# Reworking a helical minibinder for an AraC family regulator

The target is an AraC family transcriptional regulator from Alteromonadales, possibly just one domain of it.

Target sequence: MNIHAEHFKASLDRLLVDVKLEKVAFHQIQLDRELKIFCESFNLLSTLKPSSDDGFESSASILLDSYQVPLLVSKTEAGYYRLISGLLTFQKLCKIYTVNDKSLVPCLVLPRRPNKEILRLLILNDLVRPLLKQFVDVTGDTITQTLSTLFTSVANPSVFNSPQWQSLFPMIKTKTQLCEWLHISTKTVKLK

Starting binder, 64 residues: MSPEERREARRVFERMVFDLKIAIYSLRHGPEALRASPEELREREEGARFLERFLEAARRNYEG

This is the structural model for those sequences.
């Protein structure tokens, strides 16, 4: 079952074996090319500040956050660093520091750039998690509770018979198909 | 990457897509939307449209 997850985990482990925590001068950090392209094509930086940037967040608070969740960067041959993960933290640091700032920020440093496929997943995972946290109003602790809440009613107790579900996921028509799609055990899903 | 690793990476991406689609649907049609004021509904629709644009950009970026 989880043989595929072990292969991907092994790739991640090999990537991380030489990672080092370093303090890096802020001005040496640039967005990775793949992250920059994504941000520019979508105008993401202006949108990921959704609710209140009310100015109460102090420089000290931003710095403490950066120590709790260090930036993930790869080092270039020219001695600069490319940001892969931690975009929201980096945006906050940009409020504190100028583009030429030599102040040190904590980074997890990869000695080499990941291959493009892993790099794109790292970038997307970093961006998707805060978006889901911001916009999700999921009402259940489990996938069963969540899907039952969204797609069933007293009159229509089956998720998979819901026209709304069938429109969103036409390839997922049964509990077995759902579990195959999500790579989870059918024992964790109590849907009819 | 090996073919197996590439398949698992694709599955990680597809789980992100699944989660985004659920979030979009919940914003528009979930229980809180059914009880929402007109102002709250406008905000929810704006969030849903943003997540749809993000999903489109993510698919293009990943499949690139």
């Amino acid at each position: 079952m989880n043989i595929h997850a072990e292969h991907f985990k092994a790739s991640l482990d090999r990537l991380l074996v030489d990672v080092k925590l370093e303090k890096v001068a802020f001005h040496q950090i640039q967005l990775d090319r793949e992250l920059k392209i994504f941000c520019e094509s979508f105008n993401l930086l202006s949108t990921l500040k959704p609710s209140s940037d009310d100015g109460f967040e102090s420089s000290a608070s931003i710095l403490l956050d950066s120590y709790q969740v260090p930036l993930l960067v790869s080092k270039t041959e020219a001695g600069y660093y490319r940001l892969i993960s931690g975009l929201l933290t980096f945006q906050k640091l940009c409020k504190i520091y100028t583009v030429n700032d030599k102040s040190l920020v904590p980074c997890l440093v990869l000695p080499r750039r990941p291959n493009k496929e892993i790099l794109r997943l790292l970038i997307l995972n970093d961006l998707v998690r805060p978006l889901l946290k911001q916009f999700v109003d999921v009402t259940g602790d489990t996938i069963t509770q969540t899907l039952s809440t969204l797609f069933t009613s007293v009159a229509n107790p089956s998720v998979f018979n819901s026209p709304q579900w069938q429109s969103l996921f036409p390839m997922i028509k049964t509990k077995t198909q759902l579990c195959e799609w999500l790579h989870i055990s059918t024992k964790t899903v109590k849907l009819k | 990457m090996s073919p197996e690793e590439r398949r698992e990476a694709r599955r990680v991406f597809e789980r992100m897509v699944f989660d985004l689609k659920i979030a979009i649907y919940s914003l528009r049609h979930g229980p809180e939307a059914l009880r929402a004021s007109p102002e709250e509904l406008r905000e929810r629709e704006e969030g849903a449209r943003f997540l749809e644009r993000f999903l489109e950009a993510a698919r293009r970026n990943y499949e690139g």

The site is mostly helical. The binder's first helix runs from the target's His7 and Phe8 toward Phe169 and Leu182, while its third lies over a hydrophobic patch around Phe38, Phe42 and Leu131.

All structures here are computer models, and their effects on binding are predicted rather than measured. Each step applies swaps to the incumbent, the best design so far.

## E5I/M16Q/G30N/F54Y

The binder's Glu5 forms a salt bridge with the target's Arg14, Met16 touches Leu124 and Asn125, Gly30 grazes Leu150, and Phe54 fills the hydrophobic patch. How do these swaps look for binding?

Poor: predicted binding deteriorates. Ile5 finds no lasting partner, Gln16 loses the target's Asn125, and Tyr54 hydrogen-bonds to the Leu124 backbone but leaves Leu44 and Leu131. The lost salt bridge and altered packing may both contribute.

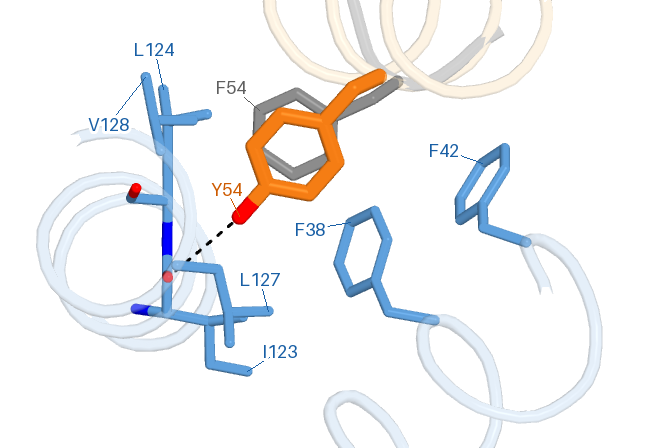
F54Y near the target's Phe38, Phe42 and Leu124, with the old binder laid onto the new pose (old side chain gray, new orange, target residues blue). Throughout, dashed lines are the polar contacts of just the one model drawn; the description keeps to bonds found in a majority of the models.

## E4D/E5K/R44G/F54R

The binder's Glu4 touches the target's His7, Glu5 and Arg44 pair with Arg14 and Asp137, and Phe54 occupies the patch. Do these swaps favour binding?

They strongly disfavour it in the prediction, and no reliable pose emerges. Plausibly, Lys5 repels the target's Arg14 and Arg54 brings charge into oily surroundings.

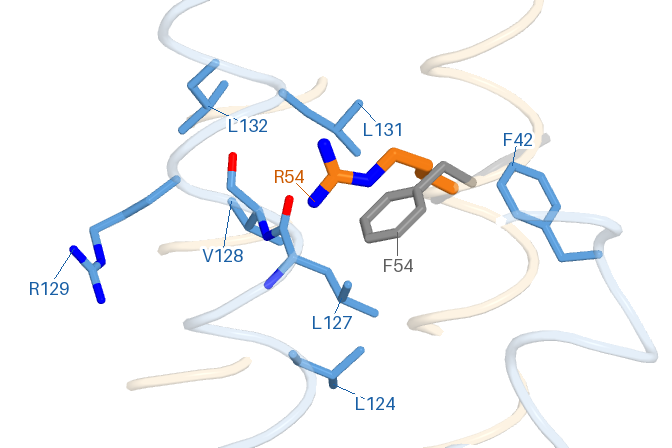
F54R laid onto the earlier pose, near the target's Phe42, Val128 and Leu131.

## D19S/P31I/F54Y

The binder's Asp19 meets the target's Leu132, Pro31 meets Thr149, and Phe54 sits among aromatics and leucines. Is this variant worse than the incumbent?

Yes, it is predicted to be far worse. Its placement is too uncertain for contacts to explain why.

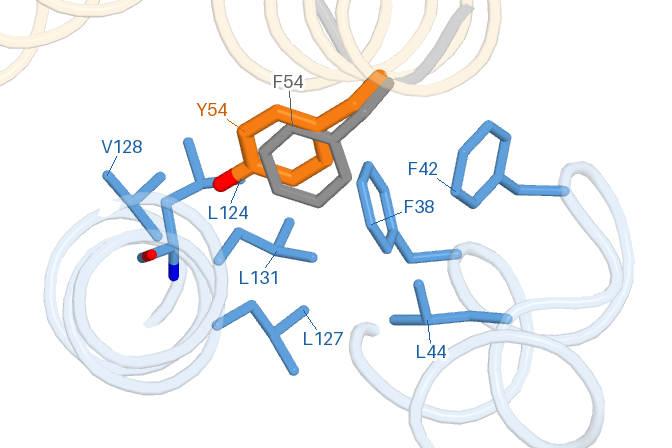
F54Y laid onto the earlier pose, near the target's Phe38, Leu44 and Leu131.

## S26L/H29N/N61F

The binder's Ser26 touches the target's Leu150, His29 has no regular partner, and Asn61 touches Phe38 and makes a backbone hydrogen bond to Arg120. What is the outlook?

Promising: predicted binding improves, and this becomes the incumbent. Leu26 adds the target's Val136, while Phe61 keeps the backbone bond and spreads across Glu34, Phe38, Ile123 and Leu124. Asn29 stays unengaged. Covering more hydrophobic surface probably helps, outweighing the loss of the binder's Arg44 salt bridge.

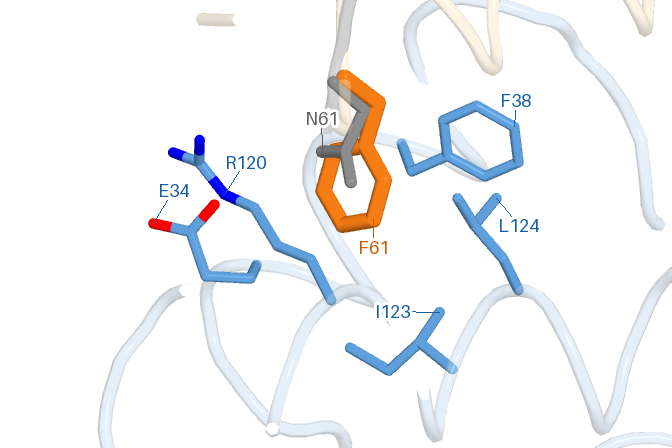
N61F beside the target's Glu34, Phe38, Arg120, Ile123 and Leu124.

## E14Q/F18A/Y25F/Y62F

The binder's Glu14 touches the target's Trp181, Phe18 nestles among Phe169, Leu178 and Leu182, Tyr25 lies against Leu150 and Phe151, and Tyr62 skims Leu121. Do these swaps help or hinder?

They hinder modelled binding severely. Gln14 disengages and Ala18 only brushes the target's Ile184. Phe25 shifts toward Phe169 and Trp181, and Phe62 rests on Leu121. The likeliest cost is the pocket left by the ring at 18.

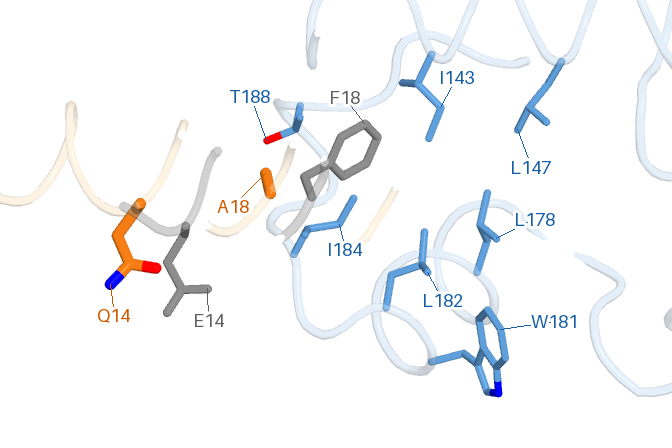
F18A and E14Q near the target's Leu178, Trp181 and Leu182.

## F13V/G47N/F50R/A58I

The binder's Phe13 and Ala58 touch the target's Leu124, Gly47 grazes Phe135, and Phe50 spans Phe42, Thr47, Leu131 and Phe135. Does this variant fall behind?

Yes, far behind in predicted binding. Asn47 engages the target's Phe135 and Ile58 keeps Leu124, but Val13 loses it and Arg50 reaches only Thr47 and Pro50. Giving up aromatic packing is the probable cause.

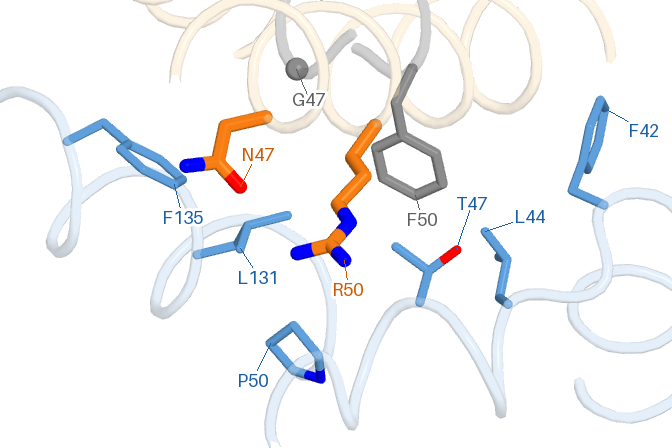
F50R and G47N near the target's Phe42, Thr47, Pro50 and Phe135.

## V12M/L26S/G47A/F61G

The binder's Val12 touches the target's Phe8 and Leu121, Leu26 touches Val136 and Leu150, Gly47 skims Phe135, and Phe61 covers Phe38 and Ile123. How does binding fare?

It deteriorates in the model. Ala47 engages the target's Phe135, but Met12 loses Leu121, Ser26 loses Val136, and Gly61 merely grazes Arg120. This fits the idea that bulk at 26, 61 or both is useful.

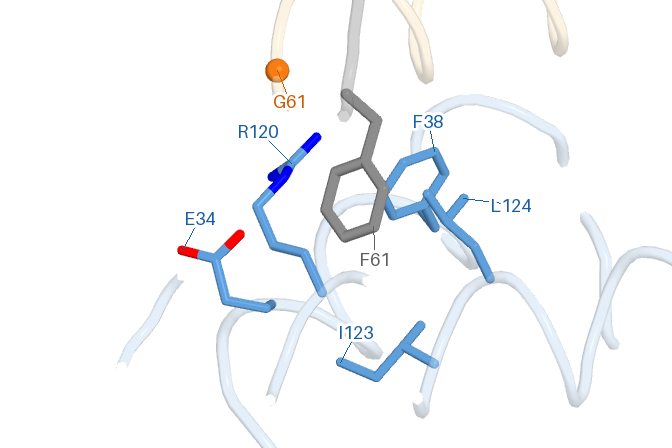
F61G beside the target's Phe38, Arg120 and Ile123.

## E4R/D19F

The binder's Glu4 rests against the target's His7, and Asp19 now hardly reaches Leu132. Is binding favoured or disfavoured?

The prediction favours it, giving a new incumbent. Arg4 keeps the target's His7, while Phe19 contacts Leu132, Val138 and Leu182. A ring should suit those greasy neighbours better than a carboxylate, though the swaps are not separated here.

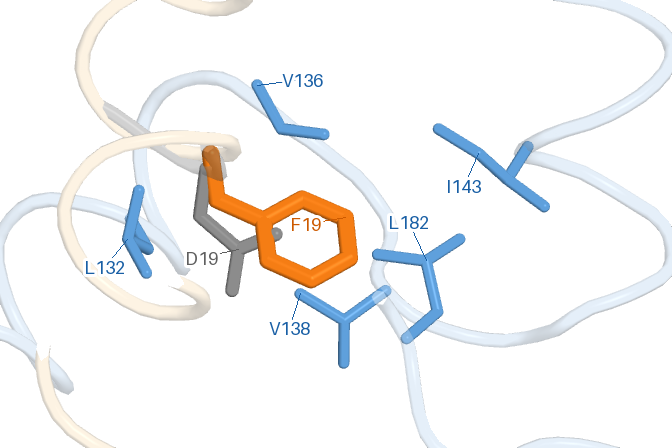
D19F among the target's Leu132, Val138 and Leu182.

## E8D/F18A/E32G/R35E

The binder's Glu8 hydrogen-bonds to the backbone of the target's His7 and Phe8, Phe18 fills its pocket, and Glu32 and Arg35 have no steady partners. Is this variant worse?

Yes, much worse by prediction. Asp8 keeps the backbone bonds, and positions 32 and 35 remain unengaged. Ala18 touches only the target's Met171, again implicating the missing ring.

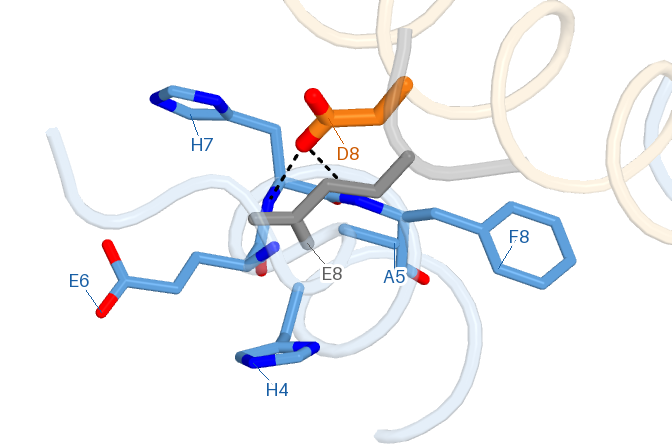
E8D beside the target's Glu6, His7 and Phe8.

## A23E/F54Y/A58G

The binder's Ala23 touches the target's Val136, Phe54 sits in the patch, and Ala58 meets Leu124. How does this set look?

Unpromising, as expected binding weakens. Glu23 hydrogen-bonds to the target's Gln134 backbone, and Tyr54 to that of Leu124 and Val128, while Gly58 makes only glancing contact. The new bonds may not repay the cost of burying polar groups, and glycine may loosen the helix. Every variant with Tyr54 so far has lost, though always alongside other swaps.

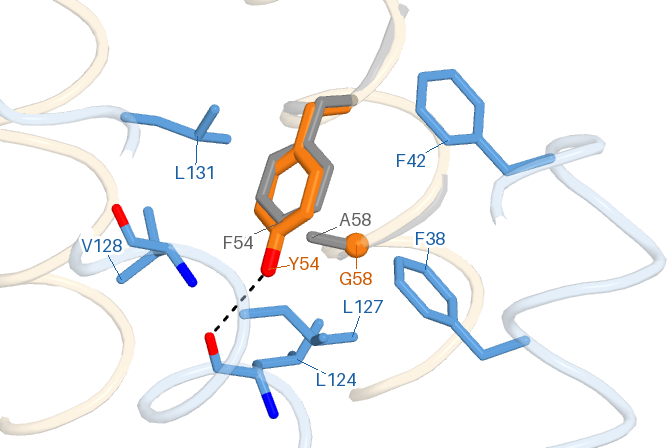
F54Y and A58G near the target's Phe38, Leu124 and Val128.

## E8D/G64A

The binder's Glu8 holds the target's backbone at His7 and Phe8, and Gly64 brushes Arg120. Does this pair help or hurt?

Neither, according to the model. Asp8 adds a bond to the target's Glu6 backbone, and Ala64 makes a backbone bond to Arg120. At the interface's edges, such bonds may simply replace ones to water.

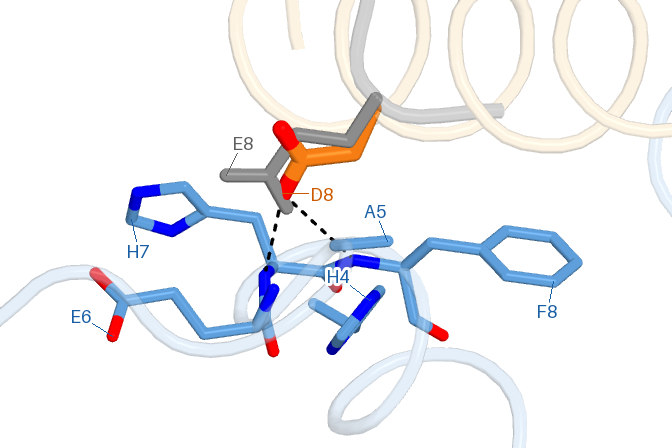
E8D near the target's Ala5, Glu6, His7 and Phe8.

## R4K/R53L

The binder's Arg4 touches the target's His7, and Arg53 lies against Phe42. Is the variant worse than the incumbent?

No, their predicted binding is comparable. Lys4 and Leu53 keep the same partners, suggesting that neither contact needs arginine's charged head.

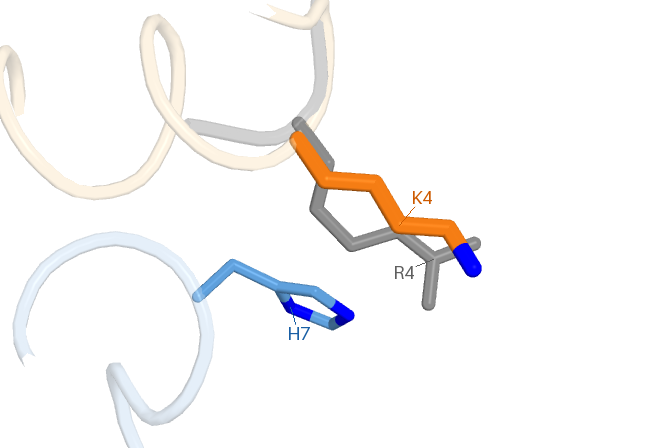
R4K beside the target's His7.

## R4E/E8D

The binder's Arg4 and Glu8 both meet the target's His7. How do these swaps look?

Unremarkable, with predicted binding unchanged. Glu4 still touches the target's His7 and Asp8 retains the backbone bonds. Charge at position 4 appears to matter little.

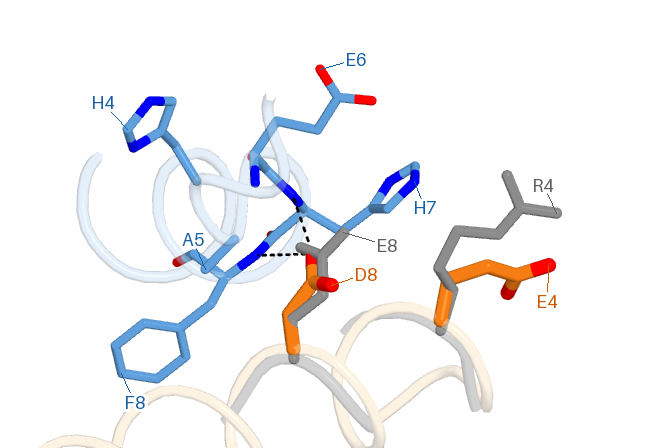
E8D and R4E near the target's His7 and Phe8.

## V12Y/E63D

The binder's Val12 contacts the target's Phe8 and Leu121, and Glu63 skims Arg120. Do these swaps favour binding?

They have no clear computed effect. Tyr12 keeps both partners and hydrogen-bonds to the target's Asn125, while Asp63 stays marginal. Lost contacts nearby, including the binder's Glu5 bond to the target's Ser11, may cancel any gain.

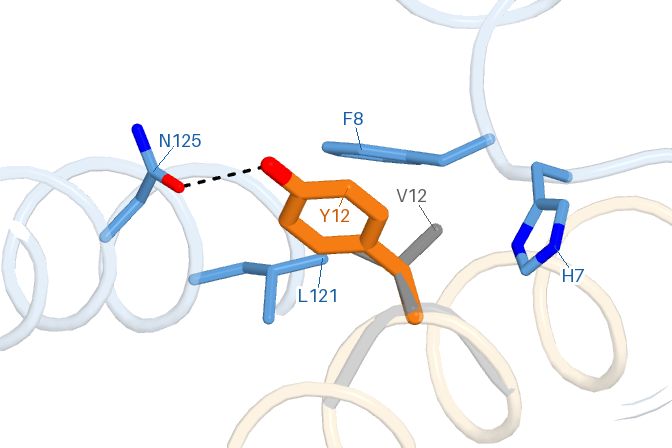
V12Y near the target's Phe8, Leu121 and Asn125.

## R4E/E8D/F19D/E63D

The binder's Arg4 and Glu8 meet the target's His7, Phe19 contacts Leu132, Val138 and Leu182, and Glu63 grazes Arg120. Is this variant worse?

No, it is predicted to be comparable. Glu4, Asp8 and Asp63 behave much like their predecessors, but Asp19 only brushes the target's Leu132. Both swaps of E4R/D19F are undone here without clear cost, which the contacts do not explain, so Phe19 earns only cautious credit.

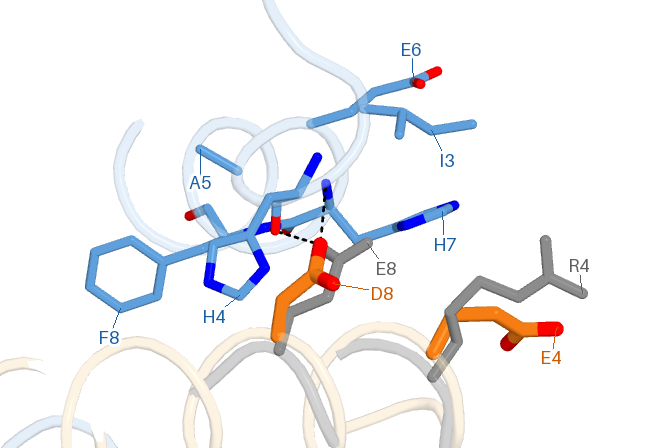
E8D and R4E beside the target's His4, His7 and Phe8.

## K21R/F61Q

The binder's Lys21 lies against the target's Phe169, and Phe61 covers Phe38, Ile123 and Leu124. What is the outlook?

Very poor: predicted binding drops sharply and the pose changes. Arg21 keeps the target's Phe169 and bonds to the Leu168 backbone, but Gln61 ends up at the target's Met1. The ring at 61 probably helps hold the binder in place.

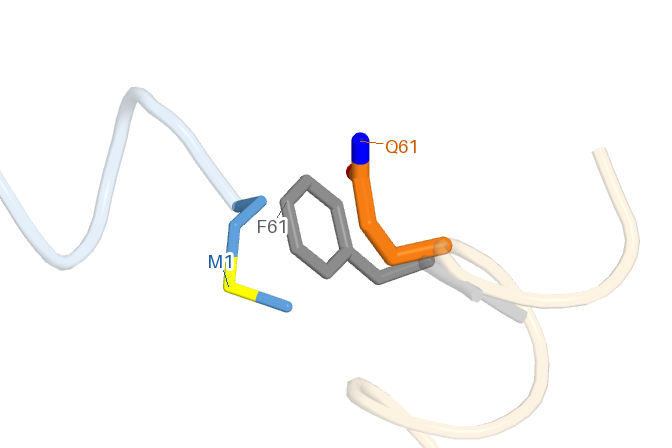
F61Q near the target's Met1, with the old binder laid onto the new pose.

## E8Q/Y25R

The binder's Glu8 bonds to the target's His7 and Phe8, and Tyr25 touches Leu150, Phe151, Gln164 and Leu168. Do these swaps help or hinder?

They hinder binding in the model. Gln8 has no lasting contact, and Arg25 loses the target's Leu168. Backbone amides may need an acid at 8, and a charge at 25 may sit badly among hydrophobic neighbours.

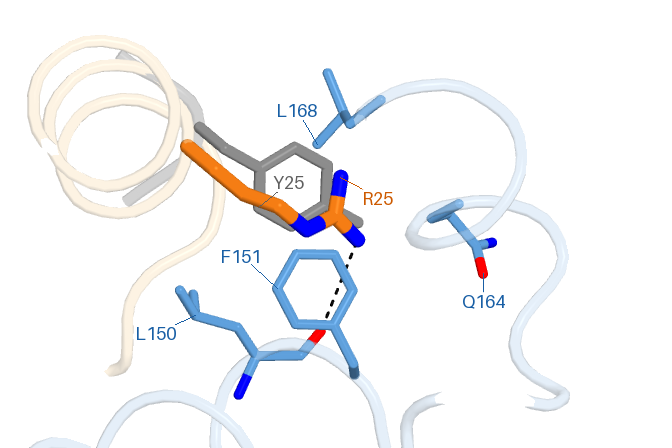
Y25R near the target's Leu150, Phe151, Gln164 and Leu168.

## E8D/Y25V/A58I/G64A

The binder's Glu8 holds the target's backbone, Tyr25 lies against Leu150 and Phe151, Ala58 touches Leu124, and Gly64 skims Arg120. Is this variant worse than the incumbent?

No, it is predicted to be better, and it takes over. Asp8 keeps the backbone bonds, Ala64 bonds to the target's Arg120, Ile58 adds Phe38, and Val25 makes only light contact. Since E8D/G64A was neutral, the gain probably involves Y25V, A58I or both. Ile58 may fill the patch better, although it also appeared in a losing variant.

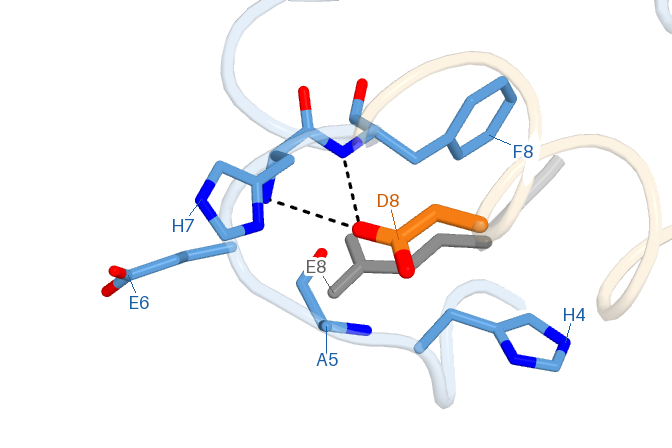
E8D beside the target's Ala5, His7 and Phe8.

## What this target wants

That last variant is the overall best, with a confidently modelled interface and far better predicted binding than the start. It carries E4R/E8D/D19F/Y25V/S26L/H29N/A58I/N61F/G64A.

Final sequence: MSPRERRDARRVFERMVFFLKIAIVLLRNGPEALRASPEELREREEGARFLERFLEAIRRFYEA

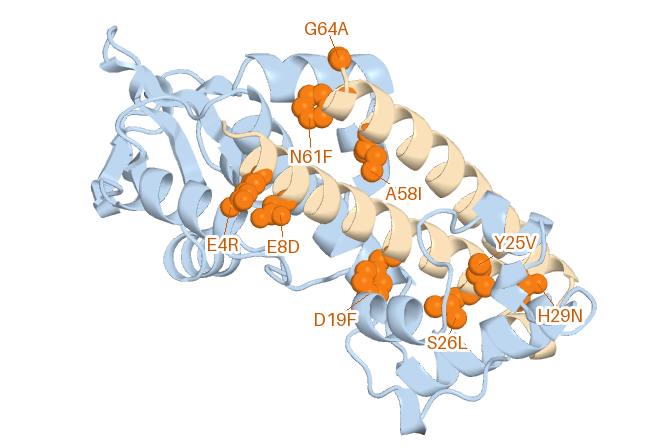
The final complex, target pale blue and binder pale orange, with side chains that differ from the start as orange spheres.

The predictions favour hydrophobic anchors on both long helices, though most evidence comes from combined swaps. The binder's Phe18 fills the pocket around the target's Phe169, Trp181 and Leu182. Its Phe50, Phe54 and Phe61 cover the surface from Leu131 through Phe42 to Phe38 and Ile123. Leu26, Ile58 and, less certainly, Phe19 extend that packing.

At the edge, the models favour an acid at binder position 8 for the target's backbone, and Glu5 opposite its Arg14. Positions 4, 12, 53, 63 and 64 tolerate the alternatives seen in the neutral steps, and 25 does not need a ring.

The predictions argue against shrinking the anchors at 18 and 61, putting arginine at 25, 50 or 54, and trading the phenylalanine at 54 or 61 for something more polar, even when it brings a new hydrogen bond.